# A helical minibinder against a DUF7793 domain protein

The starting design is a 67-residue helical minibinder directed at a DUF7793 domain-containing protein from Flavobacteriales. All structures and binding outcomes described here come from computational prediction, not from measurement.

Target sequence: MVLKELSVVSKIGIPSADINIYSNDIMHIHIKVRNTFELSDSMEIVEARTKLAQGKKYPVLYTTEHSFVTPSKEVNNYVASEERSKLVIADAFVIKSLPQRLAAKTYMLFKGPVRPTRFFSNNSDAIEWLKTFL

Starting binder: MNKLIKEILDVIAEDYGDDKEFRKLAKDIRSGKYSVRESYDKIYSFMKGQPSFSEKVFKYIYDGLFN

In silico complex, binder last:
């Protein structure tokens, strides 16, 4: 299954991301940030996805436009916060580059996500996993 | 073996599993030949020569291992 085949029910575009809710009740956050993903980027996205969600909880698919985006230290702390966890059932990240995969493994071992979190090399596998939370 | 060292070897092997230098290095590390610090240094040295290298990511790994 590819993203182009999913019907978009609602969406919002912001400088750091394009956020969609699909008809299958998966929220898709496509991150457009280059190089460093800053705390302000994360807070902007959380605000936008919360408005778009209108109180409903979603499993979330994350994709990135750029292959070398890494989070700042401040973002790692914010990602683990209860505030960021609201209205998110599970996180699936589609990442391909070796640096991103190394960073992901390091994060998983040392931050311990507060909700189900997995990393995938393709959209189809990520979507299939996210469907198990619907 | 240190859990993070194991995980980063497994991830690097996805891209470099057929590389002769990497296979020898990984075998030596997995067999317990090196300390955690030595293992990190050797992995860093191997990766620094590769196009996919990121200094920022290796600093993040270092902090996870030693801080």
């Amino acid at each position: 299954m590819v993203l182009k085949e999913l019907s978009v029910v609602s969406k919002i575009g912001i400088p750091s991301a394009d956020i969609n809710i699909y008809s299958n009740d998966i929220m898709h956050i496509h991150i457009k940030v280059r190089n460093t993903f800053e705390l302000s980027d994360s807070m902007e996205i959380v605000e936008a996805r919360t408005k778009l969600a209108q109180g409903k909880k979603y499993p979330v698919l994350y994709t990135t436009e750029h292959s070398f985006v890494t989070p700042s230290k401040e973002v790692n702390n914010y990602v683990a916060s209860e505030e960021r966890s609201k209205l998110v059932i599970a996180d699936a990240f589609v990442i391909k580059s070796l640096p991103q995969r190394l960073a992901a493994k390091t994060y998983m071992l040392f931050k311990g996500p507060v909700r189900p979190t997995r990393f995938f090399s393709n959209n189809s596998d990520a979507i299939e996993w996210l469907k198990t939370f619907l | 073996m240190n859990k993070l060292i194991k995980e980063i070897l497994d991830v690097i092997a996805e891209d470099y599993g057929d590389d002769k230098e990497f296979r020898k290095l990984a075998k030596d590390i997995r067999s317990g030949k090196y300390s955690v610090r030595e293992s990190y240094d050797k992995i860093y040295s191997f990766m620094k020569g590769q196009p996919s290298f990121s200094e920022k990511v290796f600093k993040y790994i270092y902090d996870g291992l030693f801080n």

The binder lays helices 1 and 4 against a largely nonpolar helical stretch of the target that begins near L98. On binder helix 1, K3 and L4 meet target L109, while I8, V11 and I12 gather around target L102. Binder E7 forms a salt bridge with target K105, and binder E14 and D15 pair with target R101.

On binder helix 4, V57, F58 and Y60 cover the target surface from P99 to Y107, and K56 reaches sideways to hydrogen bond with target T36. Binder Y16, M47 and S52 surround target L98. Each mutant is built on the baseline, the best design up to that point, and compared with it.

## The surface from target L98 to L109

The first mutant combines I12→H and I61→G, and it is predicted to bind far worse. In the baseline, binder I12 rests against target L102, and I61 grazes target L102 and T106. The mutant has no reliable pose, so any explanation is an inference. Histidine brings a polar ring into a greasy area, while glycine removes a side chain and tends to loosen a helix.

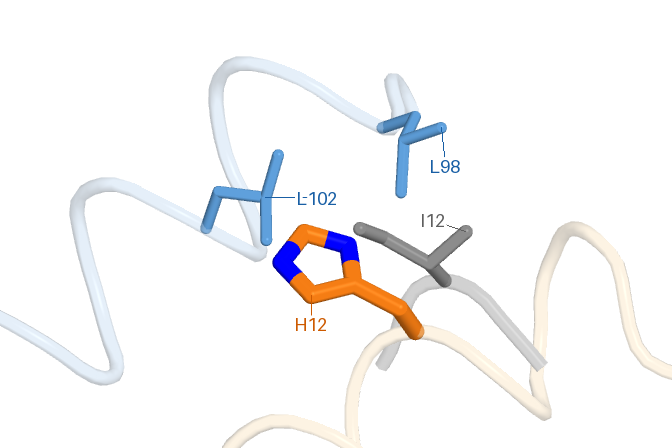
The I12→H swap, laid onto the baseline pose near target L98 and L102, with the old side chain in gray, the new one in orange and target residues in blue. Dashes in these pictures mark polar contacts in a single prediction; only those that persist from model to model count as bonds in the text.

With S52→F and I61→S, the design ranks worse. Binder residue 52 leaves target L98 for target F68, and S61 makes a hydrogen bond to target T106. Binder K56 and V57 also reach target T70, but binder L4, I12 and Y60 lose their hold on target T106, L102 and A103, respectively. The new contacts may not make up for looser packing along the target helix.

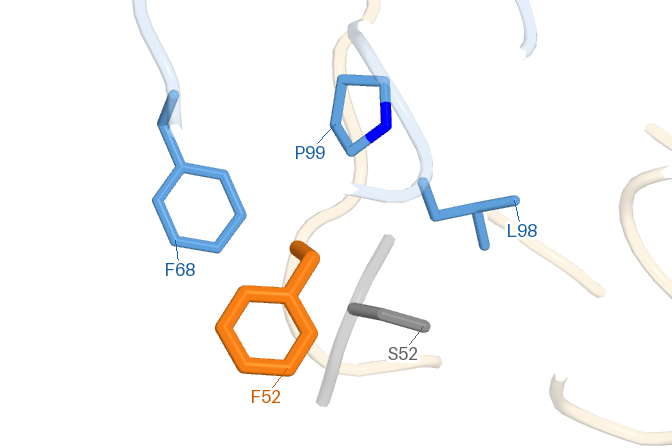
The S52→F swap beside target F68, L98 and P99.

Pairing K3→E with F58→L leaves predicted binding about the same. Binder residue 3 lies against target L109 with either charge, probably through the carbon portion of its side chain. L58 does not keep the contact that F58 makes with target L102, and the pair absorbs that loss without evident cost. The starting design remains the baseline.

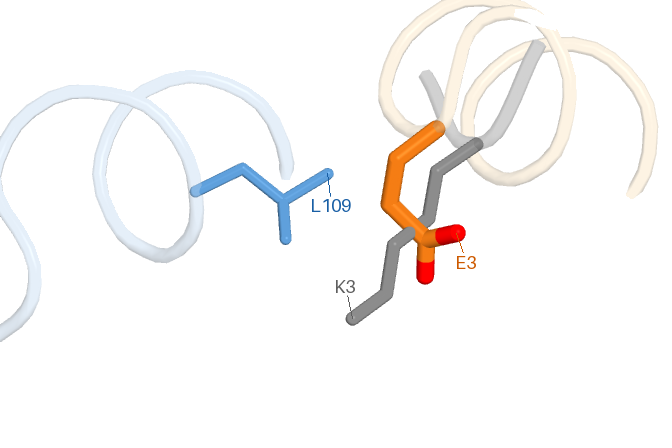
The K3→E swap next to target L109.

A mutant carrying I12→L and F22→Y ranks level with the baseline. Binder L12 retains target L102 and adds target L98, while residue 22, on helix 2, has no lasting target contact in either form. Elsewhere, binder E7, V57 and Y60 slip away from target L109, A103 and Y107, respectively. Leucine seems an adequate nonpolar substitute at 12, but neither swap is kept.

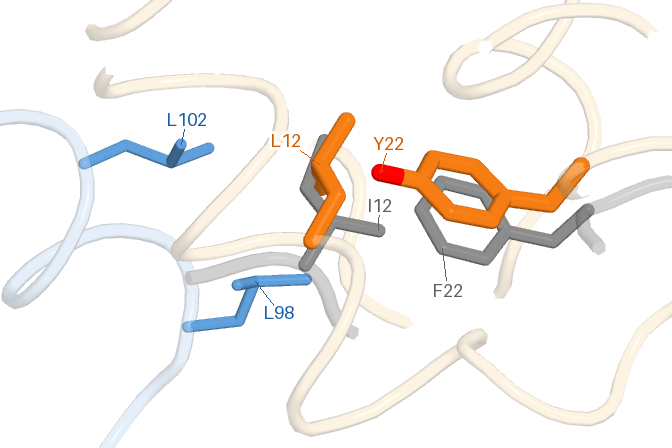
The I12→L and F22→Y swaps, shown with target L98 and L102.

Together, L4→Q and I61→P are expected to reduce affinity sharply. Baseline L4 lies across target T106 and L109, and I61 sits lightly against the same target helix. The mutant cannot be placed with confidence. Glutamine would put an amide on a nonpolar surface, and proline would interrupt the backbone hydrogen bonds of binder helix 4, so either could be responsible.

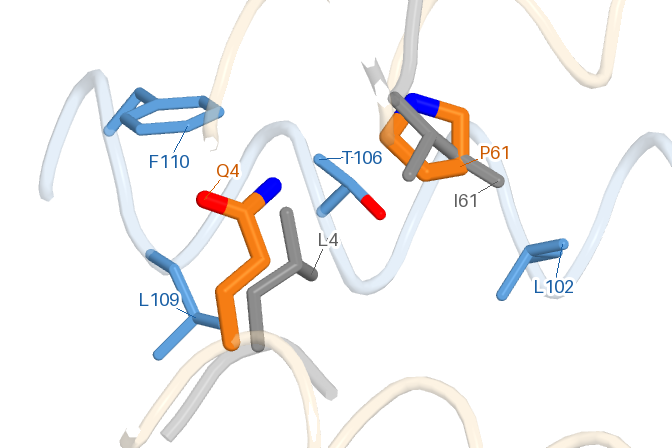
The L4→Q and I61→P swaps with target L102, T106, L109 and F110.

Introducing two methionines, K3→M and I12→M, makes little difference to the ranking. Binder M3 only brushes target L109, and M12 brushes target L98 and L102, both looser contacts than the original residues make. Methionine is flexible and nonpolar, which may let it occupy these places without gripping them. The baseline is unchanged.

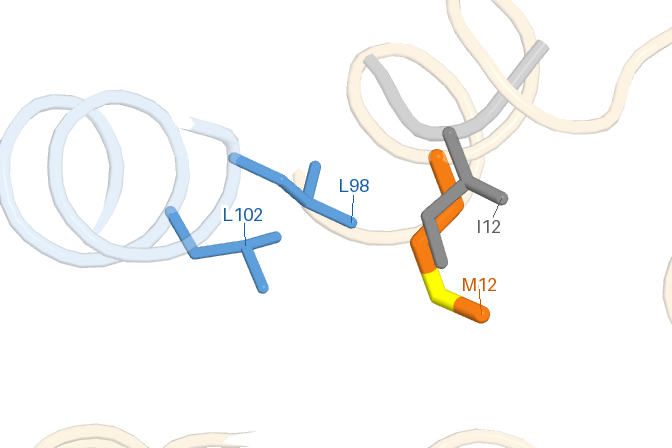
The I12→M swap near target L98 and L102.

The mutant with I8→S and I12→T is predicted to bind worse. Both binder isoleucines press against target L102, whereas their smaller, hydroxyl-bearing replacements scarcely reach it. Binder D15 settles against target L98, and K56 loses its hydrogen bond to target T36. Thinning the nonpolar cover over target L102 is a plausible cause.

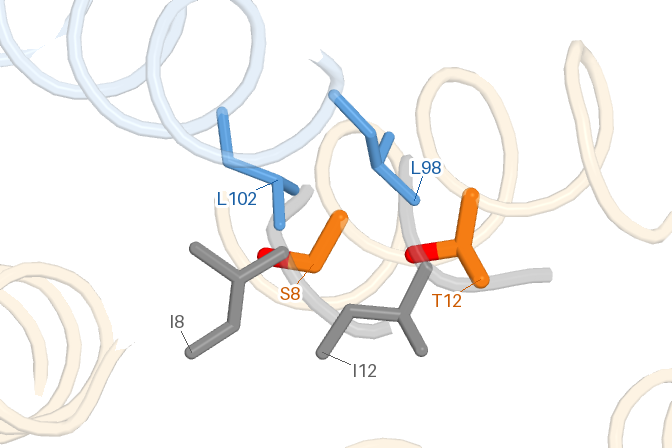
The I12→T and I8→S swaps around target L98 and L102.

L4→K with I12→E ranks far worse. These swaps put charges where the baseline has hydrocarbon against target T106, L109 and L102, and no dependable pose emerges. Burying a charge without a partner means stripping away its water for little return, which could explain the result at either position.

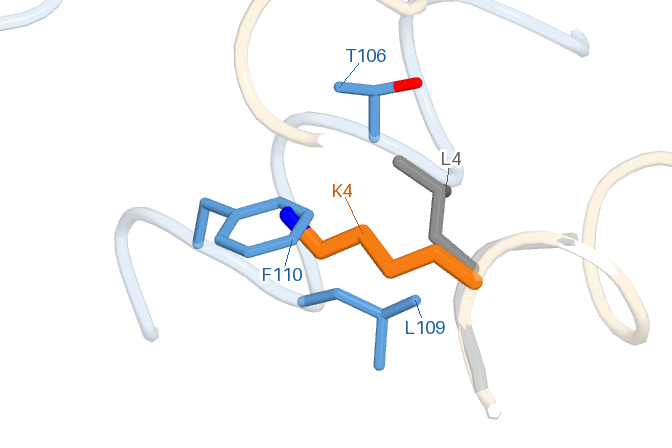
The L4→K swap, laid onto the baseline pose beside target T106, L109 and F110.

## Target R101 and K105 and the neighboring patch

The combination of E7→V and V11→I is expected to enhance affinity. Binder residue 7 gives up its salt bridge to target K105 and its contact with target L109, and instead lies against the lysine side chain. I11 meets target R101, L102 and K105 as valine does, but with an extra carbon. Arginine and lysine have long hydrocarbon stems, so nonpolar partners can suit them despite their charged tips.

On helix 4, binder V57 gains target T70 and D63 forms a salt bridge with target K73, while Y60 loses target A103. The gain cannot be assigned to one swap, and both are carried into the new baseline.

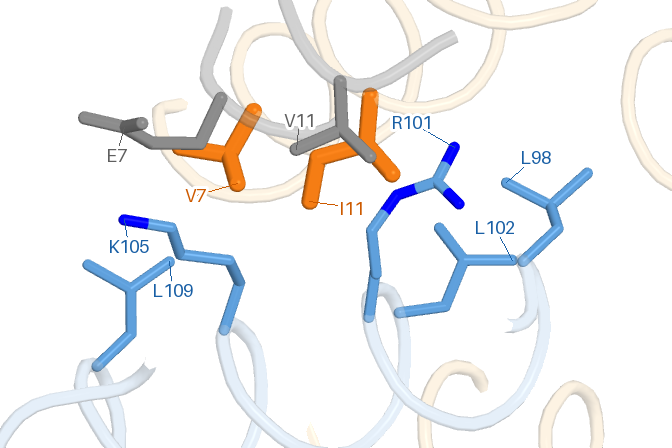
The V11→I and E7→V swaps with target L98, R101, L102, K105 and L109.

Next come I11→A and M47→Q, which rank worse. Binder A11 keeps target K105 but no longer reaches R101 or L102, and Q47 on helix 3 only skims target L98, where methionine sits firmly. The recent contacts with target T70 and K73 disappear. Binder I12, S54 and Y60 pick up target L98, F68 and A103, respectively, apparently too little to offset the lost nonpolar bulk.

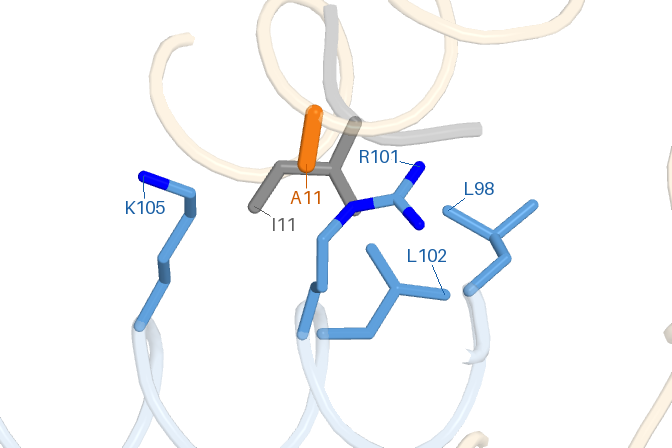
The I11→A swap facing target L98, R101, L102 and K105.

## Helix 4 and helix 1 along the target

Predicted binding is much worse with M47→V and V57→Y. In the baseline, binder V57 nestles among target T70, P99, L102 and A103, and M47 reaches target L98. With no trustworthy pose for the mutant, the cause is uncertain. Tyrosine may be too large for the space at 57, and valine may be too short at 47.

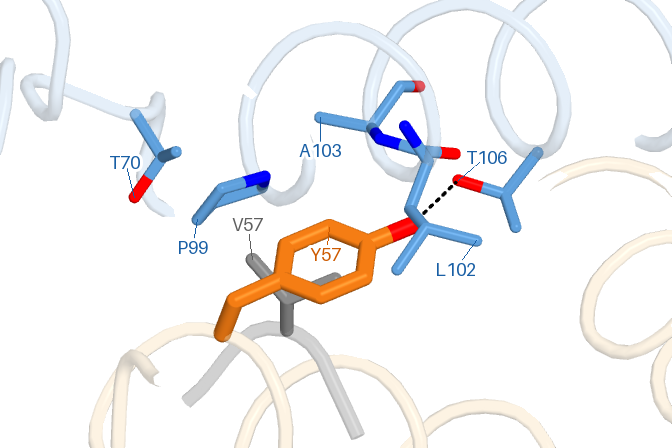
The V57→Y swap among target T70, P99, L102, A103 and T106.

The S35→T and G64→A mutant also ranks worse. Binder residue 35 sits in a loop with no consistent target contact before or after. A64 turns the faint contact between glycine and target F110 into a firmer one, and binder Y60 regains target A103. Alanine usually favors a helix as well, so these changes do not explain the decline.

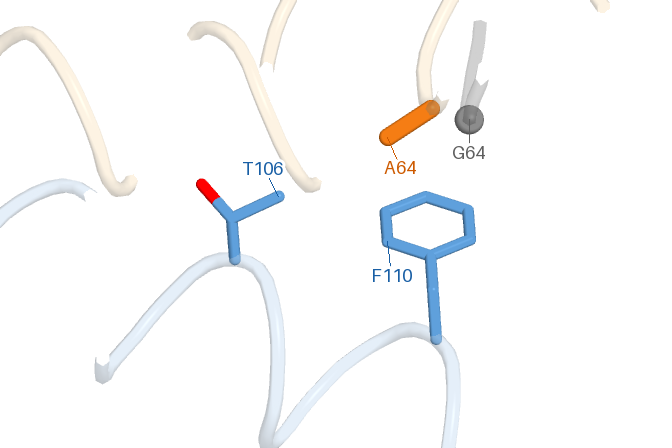
The G64→A swap near target T106 and F110.

Combining K3→E with I11→V is expected to reduce affinity. Both binder positions keep their partners, target L109 for residue 3 and target R101, L102 and K105 for residue 11. Binder V57 loses target T70, Y60 trades target Y107 for A103, and D15 gains target L98. Since K3→E appears earlier in a neutral pair, the smaller side chain at 11 is the likelier cause, though it is not tested alone.

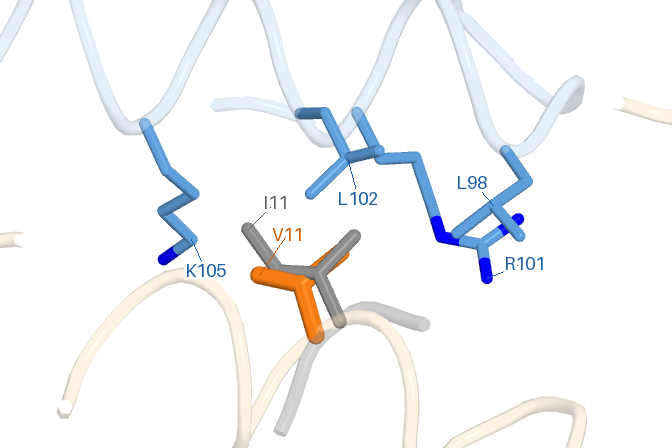
The I11→V swap with target L98, R101, L102 and K105.

When L4→F accompanies I11→V, the design is again predicted to bind worse. Binder L4 in this baseline touches target T106, L109 and F110. Phenylalanine keeps the latter two but loses T106, and binder Y60 also comes against target F110. V11 retains the partners of isoleucine. The shared swap adds to the suspicion that valine underfills position 11, and leaves the effect of F4 unresolved.

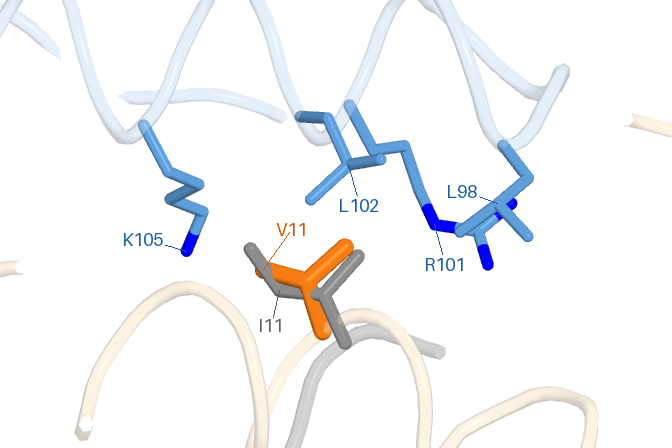
The I11→V swap in this mutant, beside target L98, R101, L102 and K105.

## The loop at target T70 and the adjoining helix

K56→A together with G64→H ranks worse. Baseline K56 lies along target T36 and hydrogen bonds to it and to target T70, including the T70 backbone. Alanine cannot make these side-chain bonds and only grazes T70. Binder H64 meets target T106 and F110, and Y60 shifts from target Y107 to A103, while K3 loses target L109 and V57 loses target A103. The missing hydrogen bonds are a plausible cost, although the larger residue at 64 may also disturb the fit.

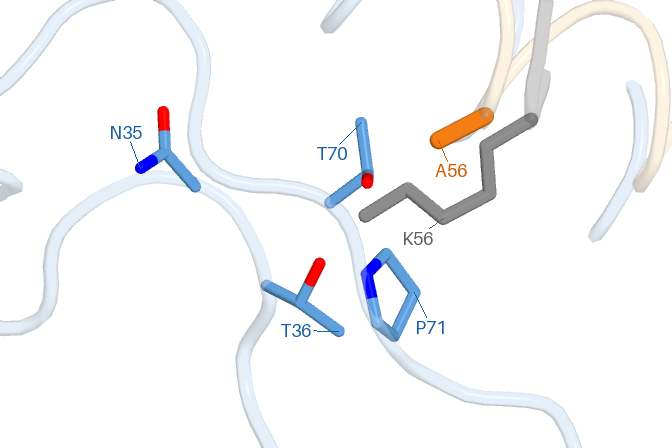
The K56→A swap near target N35, T36, T70 and P71.

A large drop in affinity is expected from I11→Q and S52→W. Baseline I11 covers target L102 and the stems of R101 and K105, while the small S52 fits beside target F68 and L98. The mutant yields no credible pose. A polar amide may be poorly suited to position 11, and tryptophan could crowd the binder loop at 52.

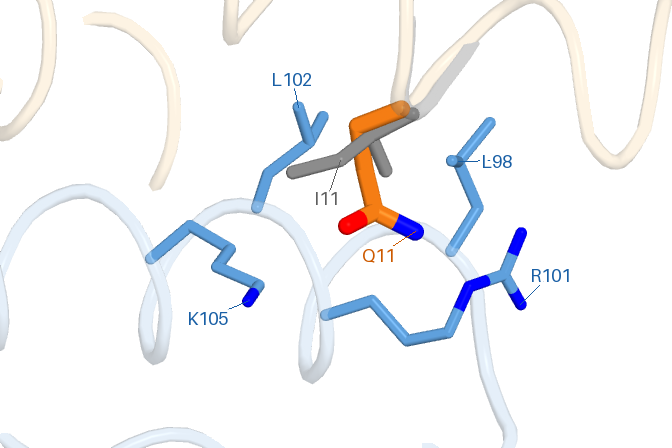
The I11→Q swap, laid onto the baseline pose by target L98, R101, L102 and K105.

The mutant with I11→L and K56→Q is predicted to bind better. Binder L11 keeps target R101, L102 and K105, with the same size as isoleucine but different branching and a stronger preference for helices. Q56 lets go of target T36 yet preserves the hydrogen bonds to target T70 and its backbone, a role that suits a neutral amide. Either swap or both could supply the gain, and both enter the baseline.

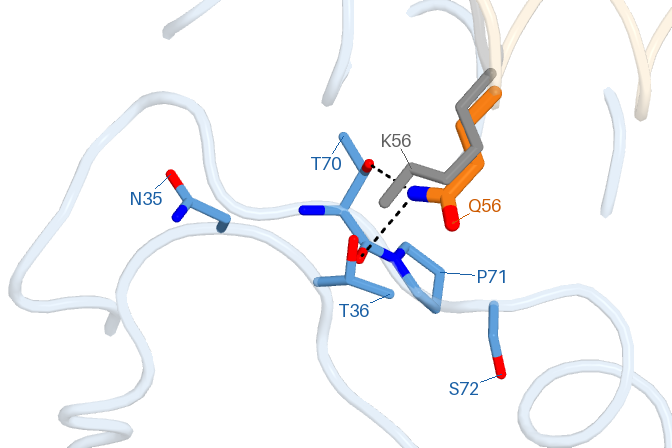
The K56→Q swap with target N35, T36, T70, P71 and S72.

## The resulting interface

This design is the best overall. It differs from the start by E7→V, V11→L and K56→Q, ranks far better, and has a confidently predicted interface.

Final binder: MNKLIKVILDLIAEDYGDDKEFRKLAKDIRSGKYSVRESYDKIYSFMKGQPSFSEQVFKYIYDGLFN

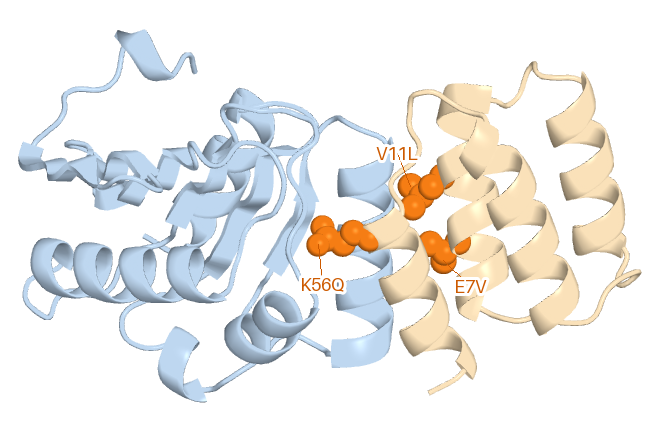
The final complex, with the target in pale blue, the binder in pale orange and the side chains that differ from the start as orange spheres.

The predictions favor continuous nonpolar cover over the target helix at L98, L102, T106 and L109, supplied by binder L4, I8, I12, M47, V57 and I61, with Y60 against target N76, T106 and Y107. At binder position 11 they favor leucine or isoleucine, spanning target L102 and the stems of R101 and K105, with valine alongside at 7. Position 12 appears to accept isoleucine, leucine or methionine, and position 3 seems tolerant.

Polar contacts belong around this patch. The favored design has a hydrogen-bonding glutamine at 56 for target T70, acidic residues at 14 and 15 for target R101, and D63 for target K73.

Because every swap comes paired with another, the cautions are inferences. The predictions argue against polar or charged residues at binder positions 4, 8, 11 and 12, shrinking 11, shortening M47 or making it polar, and cutting 56 back to alanine. They also disfavor large aromatics at 52 or 57, glycine, serine or proline at 61, and added bulk at 64.